# Substitutions in an antibody Fv against a cold-shock protein

The target is a cold-shock protein from a Phycisphaerae bacterium, possibly a single domain of it: MPLGTITRFFKKQGYGYITPDGNDGDYVVVLDEVVSDRLVEFGEGVRVQFEEGDDAMGLRASNVVVLEMPETGLLP

The starting antibody Fv has these heavy-chain and light-chain sequences: VH: QVQLVQSGAEVKKPGASVKVSCKASGYMAGIFIYHWVRQAPGQGLEYMGWIVPFLDKINYAQKFQGRVTMTRDTSISTVYMEVRRLRSDDTAVYYCATEMTYAIVWGQGTLVTVSS VL: DIVMTQSPSSLSASVGDRVTITCRASQNIGNDLHWYQHEPGKAPKLLIYAANKLQGGVTSRFSGSGSGTDFTLTISTLQPEDFATYYCLQDYDEVNTFGGGTKVDIK

Folding the sequences together gives this model.
């Protein structure tokens, strides 16, 4: 499962984009596909692990898990 | 990349309706948020509302509640904006725009002229 | 809707001048404010997002500052291509709102 960073998140609309490490292209993430605890901060700069998907509309992320950083938190 | 192509200019009478289309093409077309913005002659930019076709979410600026309807046809990656009960002060260039990770893409604009 | 009060509504300046444009929100909007440049016949162009972040591909002559209710766009050294109208846009509440715009005329 690839790693990536939330590069844009539209809080009002409940969706955003993940940019994968080392790859071109962005994945769409919807809030309902985030499996992490709701108390975990979610937004731009957050590191995630996710399942790759592909459909007629483009690249989709599923089972998105927020990664905990032991020494530095991702700042918004 | 993503391109937005809007329908052509329209001339309408007061009291009529106009429906402007905005077709997206390219990478991830049809998933993004779409914004509608207009500019009347000699006026500033005016925000009308947004639609997220994939999520079936829509929101209108208060001024346009009840007169504007936004719809979509995901099979052809197209969103629509309709203004009903047109008045002369609805004469404007209407823009759709979509937001991506690093960029905003705008349609070419659609001139709607409301005259008797 | 949140009201954005932009000033001045117009100004005239010479090439090389420092130009300052302000925008005031009717309530605290944090840093959810963006600045656009708009030339007649073209689509609007994003210059600054999140109050002070320069959009990729935009010249560093543009900078933004402020938070909460008071925001400033600065053009450090006005160039002939900066003749345009500038708008702030709030992105805080459910729908966005533009300021009234500032037309910059170059003498």
């Amino acid at each position: 499962m690839p790693l990536g960073t939330i590069t844009r998140f539209f809080k009002k609309q409940g969706y955003g984009y993940i940019t994968p490490d080392g790859n071109d292209g962005d994945y769409v993430v919807v809030l309902d596909e985030v499996v992490s605890d709701r108390l975990v901060e979610f937004g731009e700069g957050v590191r995630v692990q996710f399942e790759e998907g592909d459909d007629a509309m483009g690249l989709r992320a599923s089972n998105v898990v927020v990664l905990e950083m032991p020494e530095t938190g991702l700042l918004p | 990349q993503v391109q937005l192509v809007q329908s052509g200019a329209e001339v309408k009478k007061p009291g009529a309706s106009v429906k402007v289309s905005c077709k997206a093409s390219g990478y991830m077309a049809g998933i993004f948020i779409y914004h509608w913005v207009r500019q009347a002659p000699g006026q500033g930019l005016e925000y009308m509302g947004w639609i997220v076709p994939f999520l079936d979410k829509i929101n209108y600026a208060q001024k346009f509640q009840g007169r504007v309807t936004m719809t979509r046809d995901t099979s052809i990656s197209t969103v629509y904006m309709e203004v009903r009960r047109l008045r002369s002060d609805d004469t404007a260039v209407y823009y759709c725009a979509t937001e991506m990770t690093y960029a905003i893409v705008w349609g070419q604009g659609t001139l709607v002229t409301v005259s008797s | 809707d949140i009201v954005m009060t932009q000033s001045p509504s117009s100004l005239s300046a010479s090439v090389g001048d420092r130009v300052t444009i302000t925008c005031r929100a009717s309530q605290n909007i944090g840093n959810d404010l963006h600045w656009y440049q708009h030339e007649p016949g073209k689509a609007p162009k994003l210059l600054i997002y999140a109050a002070n972040k320069l959009q990729g591909g935009v010249t560093s002559r543009f900078s933004g500052s402020g938070s909460g209710t008071d925001f400033t766009l600065t053009i450090s050294t006005l160039q002939p291509e900066d003749f345009a109208t500038y708008y702030c846009l709030q992105d805080y509440d459910e729908v966005n709102t533009f300021g009234g715009g500032t037309k910059v005329d170059i003498k």

The site is a face of β-strands bearing the target's Arg8, Phe10, Tyr15, Tyr17, Val28 and Val30, bordered by loops carrying Lys12, Gln13, Asp26 and Met57. Numbering is sequential along each chain, and residues without a chain label belong to the target. All structures and binding changes here are computed, and none is confirmed by measurement. Each variant is compared with the baseline, the best design up to that point.

## 1. Heavy-chain L55I/E99H

Heavy-chain Leu55, in CDR-H2, packs against Tyr15 and Val30. Heavy-chain Glu99, in CDR-H3, forms a salt bridge with Arg8 and rests on Phe10. In the prediction, L55I/E99H pushes binding sharply downward.

The variant has no reliable docked position. Histidine cannot supply a negative charge for Arg8, and isoleucine may fit the hydrophobic patch differently, but the two effects cannot be separated.

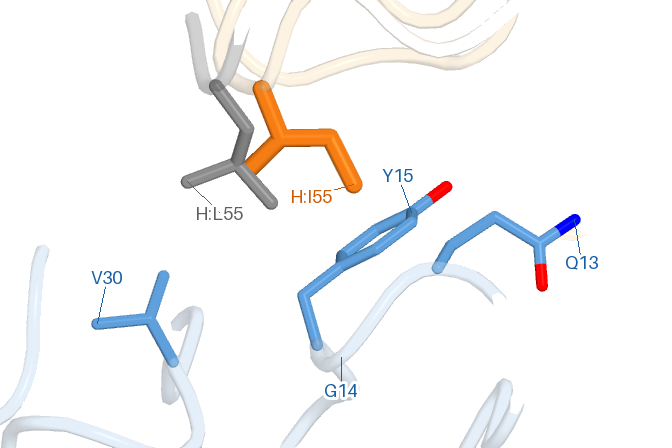
Heavy-chain L55I near Tyr15 and Val30, with the old side chain gray, the new one orange and target residues blue. Only one of the repeated predictions is pictured each time, with dashes for its possible hydrogen bonds; the text goes by what most predictions agree on, which may be fewer bonds.

## 2. Heavy-chain Y27I/L55I

Heavy-chain Tyr27, in CDR-H1, has no persistent target contact, while heavy-chain Leu55 lies on Tyr15 and Val30. The Y27I/L55I variant is predicted to bind less avidly than the baseline.

Again the placement is uncertain. Suspicion falls on the shared L55I, which moves a branch closer to the backbone, although neither variant isolates it.

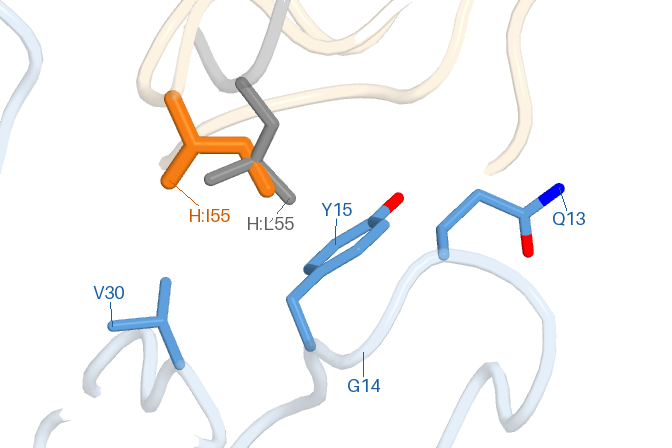
Heavy-chain L55I with the target's Gln13, Gly14, Tyr15 and Val30.

## 3. Heavy-chain Y27R/A29Y

In CDR-H1, heavy-chain Tyr27 makes no steady contact and heavy-chain Ala29 only grazes Met57. Introduce Y27R/A29Y and the result is a predicted decline in binding.

The arginine finds no lasting partner, while the new tyrosine packs on Gly58. These contacts do not explain the loss. Both variants replacing heavy-chain Tyr27 fare worse, so it may help shape the loop.

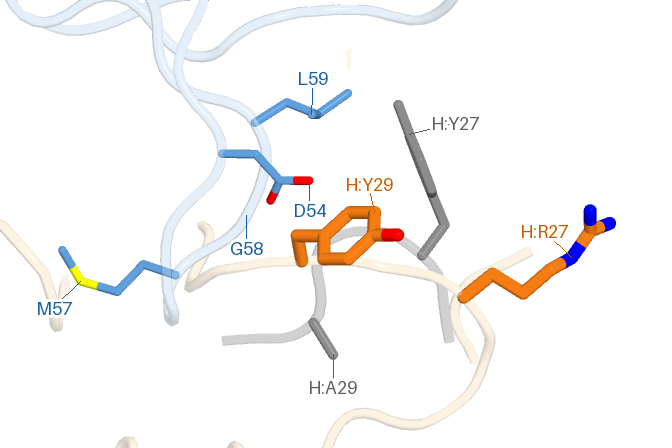
Heavy-chain Y27R/A29Y near Met57 and Gly58, with the old binder superimposed on the new pose.

## 4. Heavy-chain I33L and light-chain D93A

Heavy-chain Ile33, in CDR-H1, packs on Gln13 and Tyr15 and makes a backbone hydrogen bond to Tyr15. Light-chain Asp93, in CDR-L3, makes one to Lys12. Against the baseline, the predicted advantage goes to I33L/D93A.

Both bonds survive, the leucine also reaches Phe10, and light-chain Asp91 adds a backbone bond to Lys12. Fuller coverage of the aromatic face may help, though either substitution could be responsible. This variant becomes the baseline.

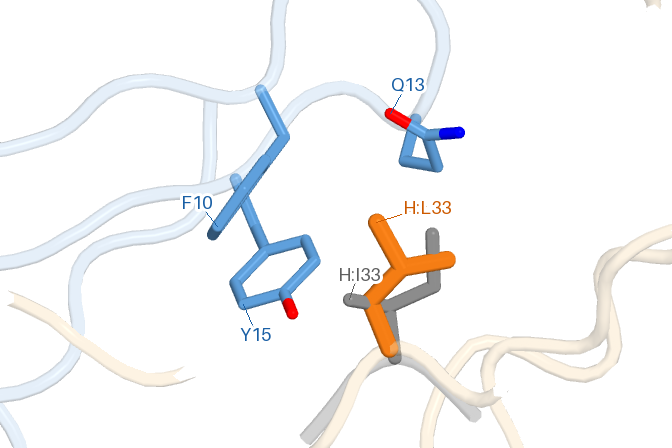
Heavy-chain I33L with the target's Phe10, Gln13 and Tyr15.

## 5. Heavy-chain E99D/T101I

Heavy-chain Glu99 engages Arg8 and Phe10. Nearby, heavy-chain Thr101 packs on Arg8, Tyr17 and Asp26 and hydrogen-bonds to Asp26. E99D/T101I leaves predicted binding essentially where it was.

Aspartate keeps the salt bridge and packing, suggesting that charge matters more than length here. Isoleucine retains Tyr17 and Asp26 contacts but lacks a hydroxyl for the hydrogen bond. New contacts from CDR-H1 may compensate. The baseline stands.

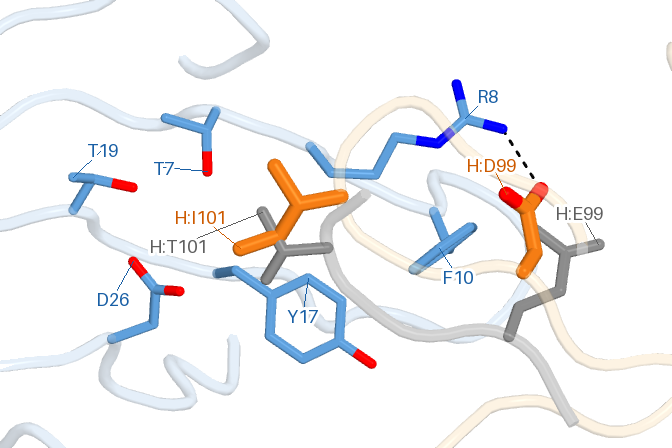
Heavy-chain E99D/T101I near the target's Arg8, Phe10, Tyr17 and Asp26.

## 6. Heavy-chain F54T and light-chain D32K

Heavy-chain Phe54, in CDR-H2, packs on Val30, and light-chain Asp32, in CDR-L1, brushes Lys11. The F54T/D32K variant is expected to bind less avidly than the baseline.

Threonine touches Met57 instead of Val30, and the new lysine makes no steady contact. Losing a large hydrophobic ring could be costly, as could placing a positive charge near Lys11.

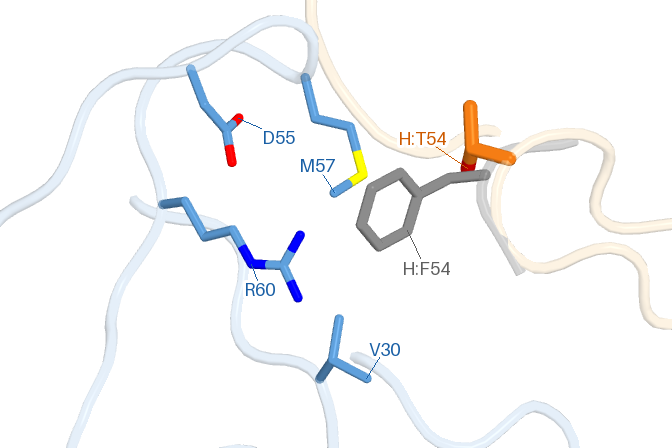
Heavy-chain F54T with the target's Val30, Asp55, Met57 and Arg60.

## 7. Heavy-chain M100W

Heavy-chain Met100, in CDR-H3, hydrogen-bonds to Arg8 through its backbone. Introducing M100W produces no clear shift in predicted binding.

Tryptophan packs on Tyr17 and Asp26, but the Arg8 bond disappears, as does the backbone bond from light-chain Asp91 to Lys12. The gains and losses appear to cancel, and methionine stays.

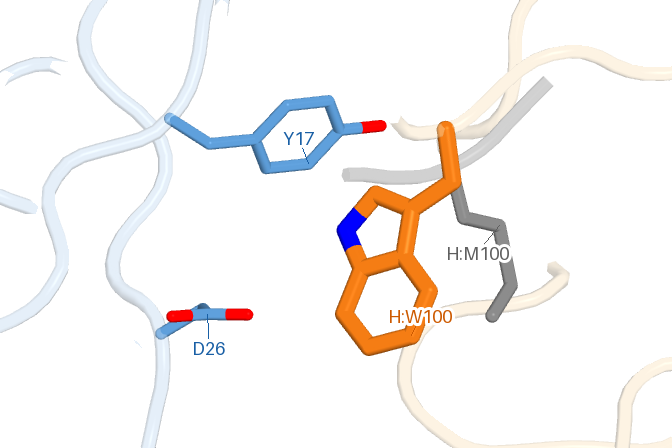
Heavy-chain M100W beside the target's Tyr17 and Asp26.

## 8. Heavy-chain I31P and light-chain N96F

Heavy-chain Ile31, in CDR-H1, has no steady contact in this baseline. Light-chain Asn96, in CDR-L3, hydrogen-bonds to Lys12. Between I31P/N96F and the baseline, the baseline has a large predicted advantage.

Proline finds no partner, and phenylalanine merely skims Gln13. Lys12 loses its bond to the asparagine, its salt bridge with light-chain Asp91 and its backbone bond with light-chain Ala93. Disruption of this polar cluster is a likely cause, although proline may also distort CDR-H1.

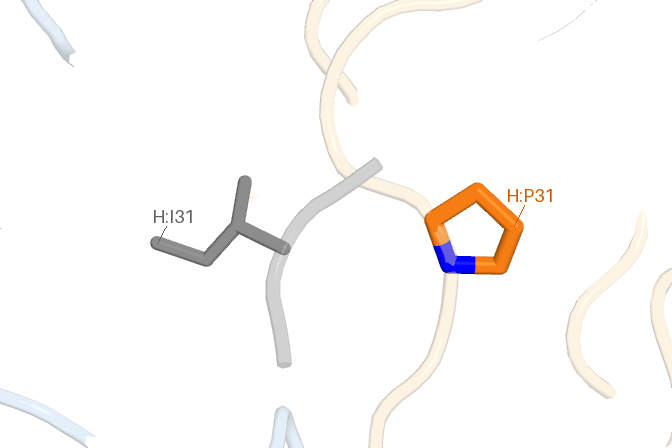
Heavy-chain I31P, with the old binder superimposed on the new pose and no target residue close enough to draw.

## 9. Heavy-chain L33Y/Y102V

Heavy-chain Leu33 covers Phe10, Gln13 and Tyr15, while heavy-chain Tyr102, in CDR-H3, lightly touches Thr7, Thr19 and Asp26. L33Y/Y102V moves predicted binding in neither direction.

The new tyrosine reproduces leucine's packing and backbone bond, and valine makes no steady contact. CDR-H2 gains contacts with Lys12 but loses some with Gln13 and Val30. The outcome suggests room for a ring at heavy-chain position 33, and the baseline is unchanged.

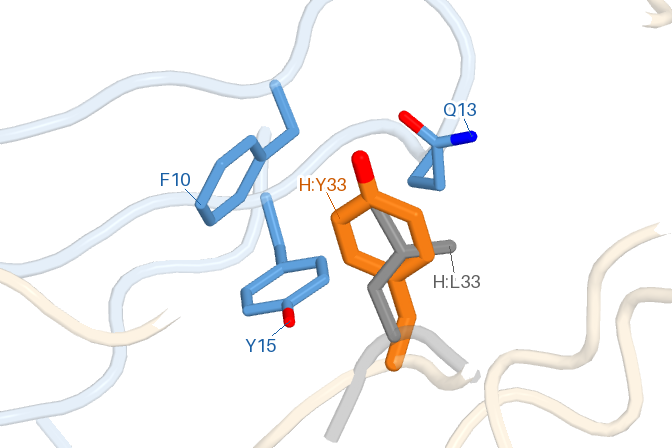
Heavy-chain L33Y with the target's Phe10, Gln13 and Tyr15.

## 10. Light-chain D91W

Light-chain Asp91, in CDR-L3, holds Lys12 through a salt bridge and a backbone hydrogen bond. The D91W variant is predicted to bind less avidly than the baseline.

Tryptophan packs on Phe10, but Lys12 loses its bonds to light-chain residues 91, 93 and 96, gaining only a backbone bond with light-chain Tyr92. Aromatic packing apparently cannot repay the loss of the lysine's charged and polar partners.

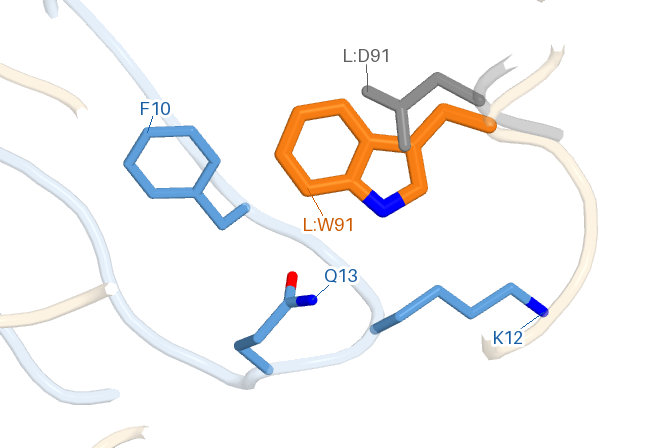
Light-chain D91W with the target's Phe10, Lys12 and Gln13.

## 11. Heavy-chain I31Y

Heavy-chain Ile31 still lacks a steady partner. Introduce I31Y and the result is a predicted improvement in binding.

Tyrosine packs on Val28, Met57, Gly58 and Arg60, hydrogen-bonds to Asp55, and makes a backbone bond to Tyr15. A broad ring tipped with a hydroxyl seems well suited to this hydrophobic patch with its charged rim. The gain comes despite lost backbone bonds to Arg8 and Lys12, and I31Y joins the baseline.

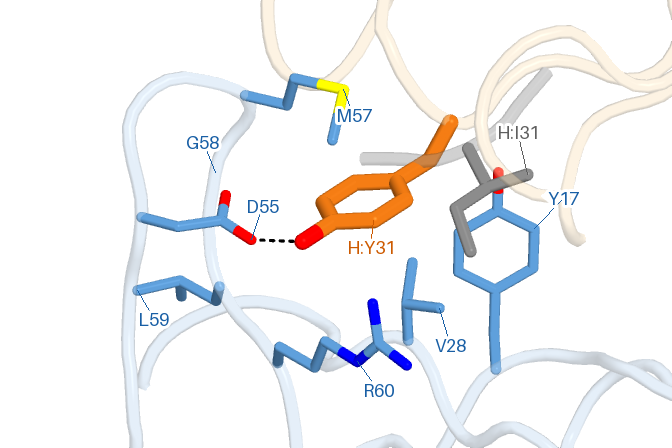
Heavy-chain I31Y among the target's Val28, Asp55, Met57, Gly58 and Arg60.

## 12. Heavy-chain L33Y and light-chain A93Y

Heavy-chain Leu33 packs on Phe10, Gln13 and Tyr15, and light-chain Ala93 bonds to Lys12 through its backbone. Set against the baseline, L33Y/A93Y is a predicted tie.

Both tyrosines preserve the existing contacts. Aspartate, alanine and tyrosine all make the same bond at light-chain position 93, consistent with a role played mainly by the backbone. Neither substitution is kept.

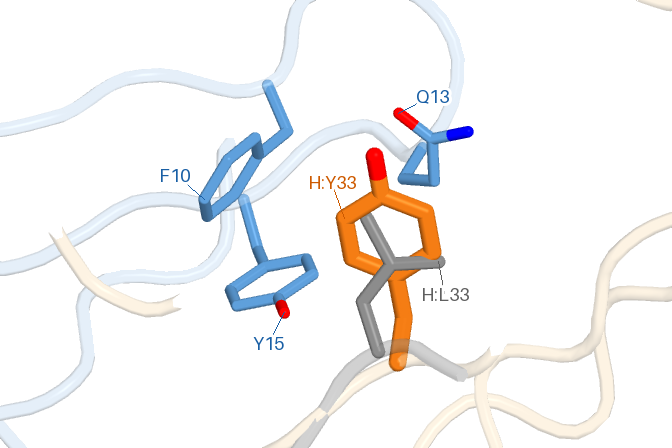
Heavy-chain L33Y beside the target's Phe10, Gln13 and Tyr15.

## 13. Heavy-chain K57H and light-chain N96W

Heavy-chain Lys57, in CDR-H2, hydrogen-bonds to the backbone of Gln13, and light-chain Asn96 bonds to Lys12. K57H/N96W drives predicted binding steeply downward.

Histidine only brushes Lys12 and Gln13, tryptophan has no steady contact, and a salt bridge from light-chain Asp32 to Lys11 disappears. Both aromatic replacements of light-chain Asn96 accompany large losses, suggesting that it needs to be small and polar, though neither is tested alone.

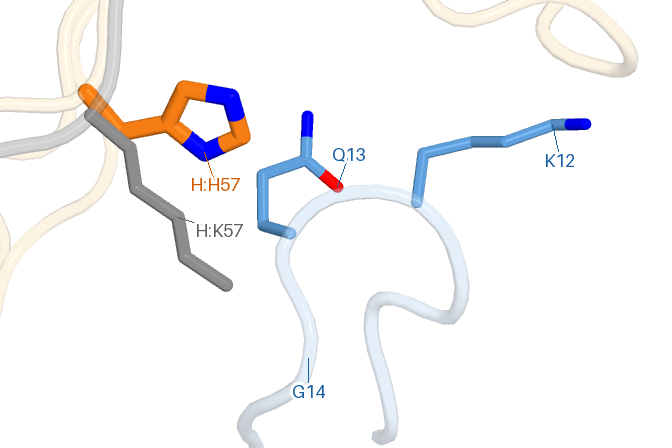
Heavy-chain K57H with the target's Lys12, Gln13 and Gly14.

## 14. Heavy-chain Y34F/Y102H

Heavy-chain Tyr34, in CDR-H1, has no steady contact, and heavy-chain Tyr102 grazes Thr7 and Thr19. The Y34F/Y102H variant is expected to bind more avidly than the baseline.

Histidine packs on Arg8 and hydrogen-bonds to Glu44, while heavy-chain Tyr27 now packs on and bonds to Asp26. A compact polar ring plausibly suits these charged neighbors. The phenylalanine makes no steady contact but could contribute indirectly. Both substitutions enter the baseline.

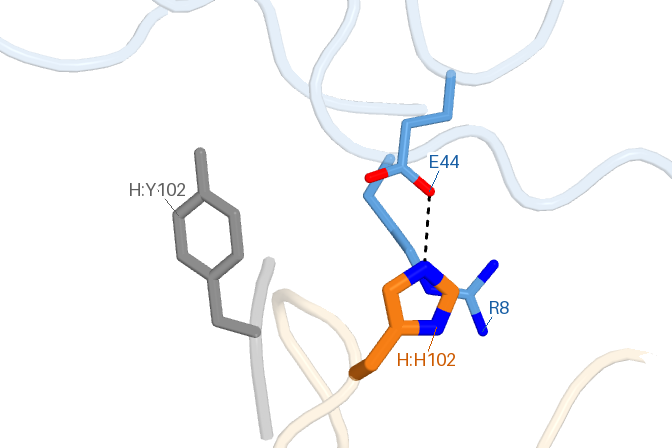
Heavy-chain Y102H with Arg8 and Glu44, the old binder superimposed on the new pose.

## 15. Heavy-chain T101W

Heavy-chain Thr101 now makes only glancing contact with Arg8. Introducing T101W gives no appreciable shift in predicted binding.

Tryptophan packs on Thr7, Arg8, Tyr17 and Asp26, with a hydrogen bond to Thr7 and a backbone bond to Arg8. However, heavy-chain Met100 loses its packing on Tyr17, so the ring may partly be replacing its neighbor. Threonine stays.

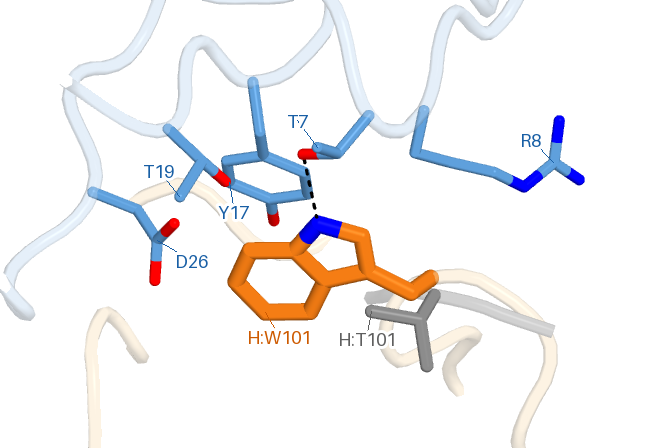
Heavy-chain T101W among the target's Thr7, Arg8, Tyr17 and Asp26.

## 16. Heavy-chain F32A/T101W

Heavy-chain Phe32, in CDR-H1, skims Tyr15 and Tyr17, and heavy-chain Thr101 skims Arg8. F32A/T101W and the baseline come out level in predicted binding.

Alanine still grazes Tyr15. Tryptophan bonds to Arg8 and Asp26 and packs on Tyr17 and Asp26, while heavy-chain Tyr27 loses its hold on Asp26. Contacts again seem to be exchanged without net gain, and the baseline stands.

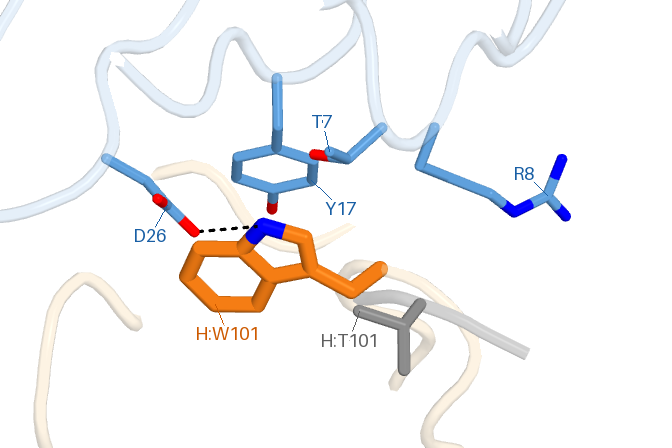
Heavy-chain T101W with the target's Thr7, Arg8, Tyr17 and Asp26.

## What this target asks of a binder

The best design is variant 14, carrying heavy-chain I31Y/I33L/Y34F/Y102H and light-chain D93A. Its interface is modelled with confidence, and it is predicted to bind far better than the starting Fv.

Its sequence is: VH: QVQLVQSGAEVKKPGASVKVSCKASGYMAGYFLFHWVRQAPGQGLEYMGWIVPFLDKINYAQKFQGRVTMTRDTSISTVYMEVRRLRSDDTAVYYCATEMTHAIVWGQGTLVTVSS VL: DIVMTQSPSSLSASVGDRVTITCRASQNIGNDLHWYQHEPGKAPKLLIYAANKLQGGVTSRFSGSGSGTDFTLTISTLQPEDFATYYCLQDYAEVNTFGGGTKVDIK

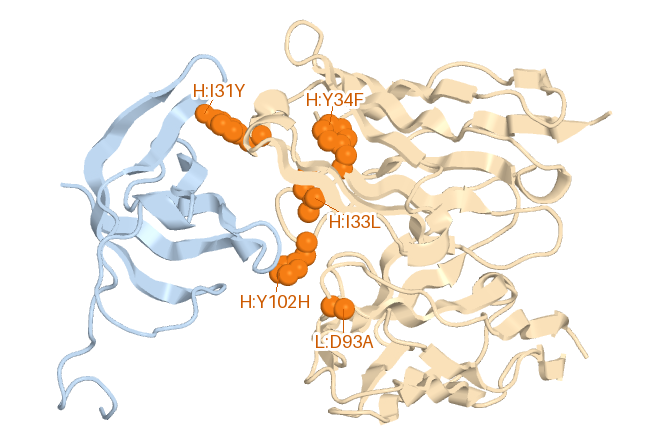
The final complex, with the target pale blue, the binder pale orange and side chains that differ from the start as orange spheres.

The predictions favor hydrophobic cover for the target's strands. Tyrosine at heavy-chain position 31 spans Val28 and Met57 and bonds to Asp55, leucine or tyrosine at heavy-chain 33 covers Phe10 and Tyr15, and heavy-chain Phe54 and Leu55 lie over Tyr15 and Val30.

Around that center, they favor matched polar partners. Arg8 pairs with an acid at heavy-chain 99, Glu44 with heavy-chain His102, Asp26 with heavy-chain Tyr27, and the Gln13 backbone with heavy-chain Lys57. Light-chain Asp32 meets Lys11, while light-chain Asp91, Asn96 and the backbone of residue 93 hold Lys12.

The predictions argue most clearly against replacing the polar side chains around Lys12 with aromatics. Paired substitutions also caution against removing the acid facing Arg8 or altering heavy-chain Tyr27, Phe54 or Leu55. Extra bulk at heavy-chain 100 or 101 is tolerated, but brings no predicted gain.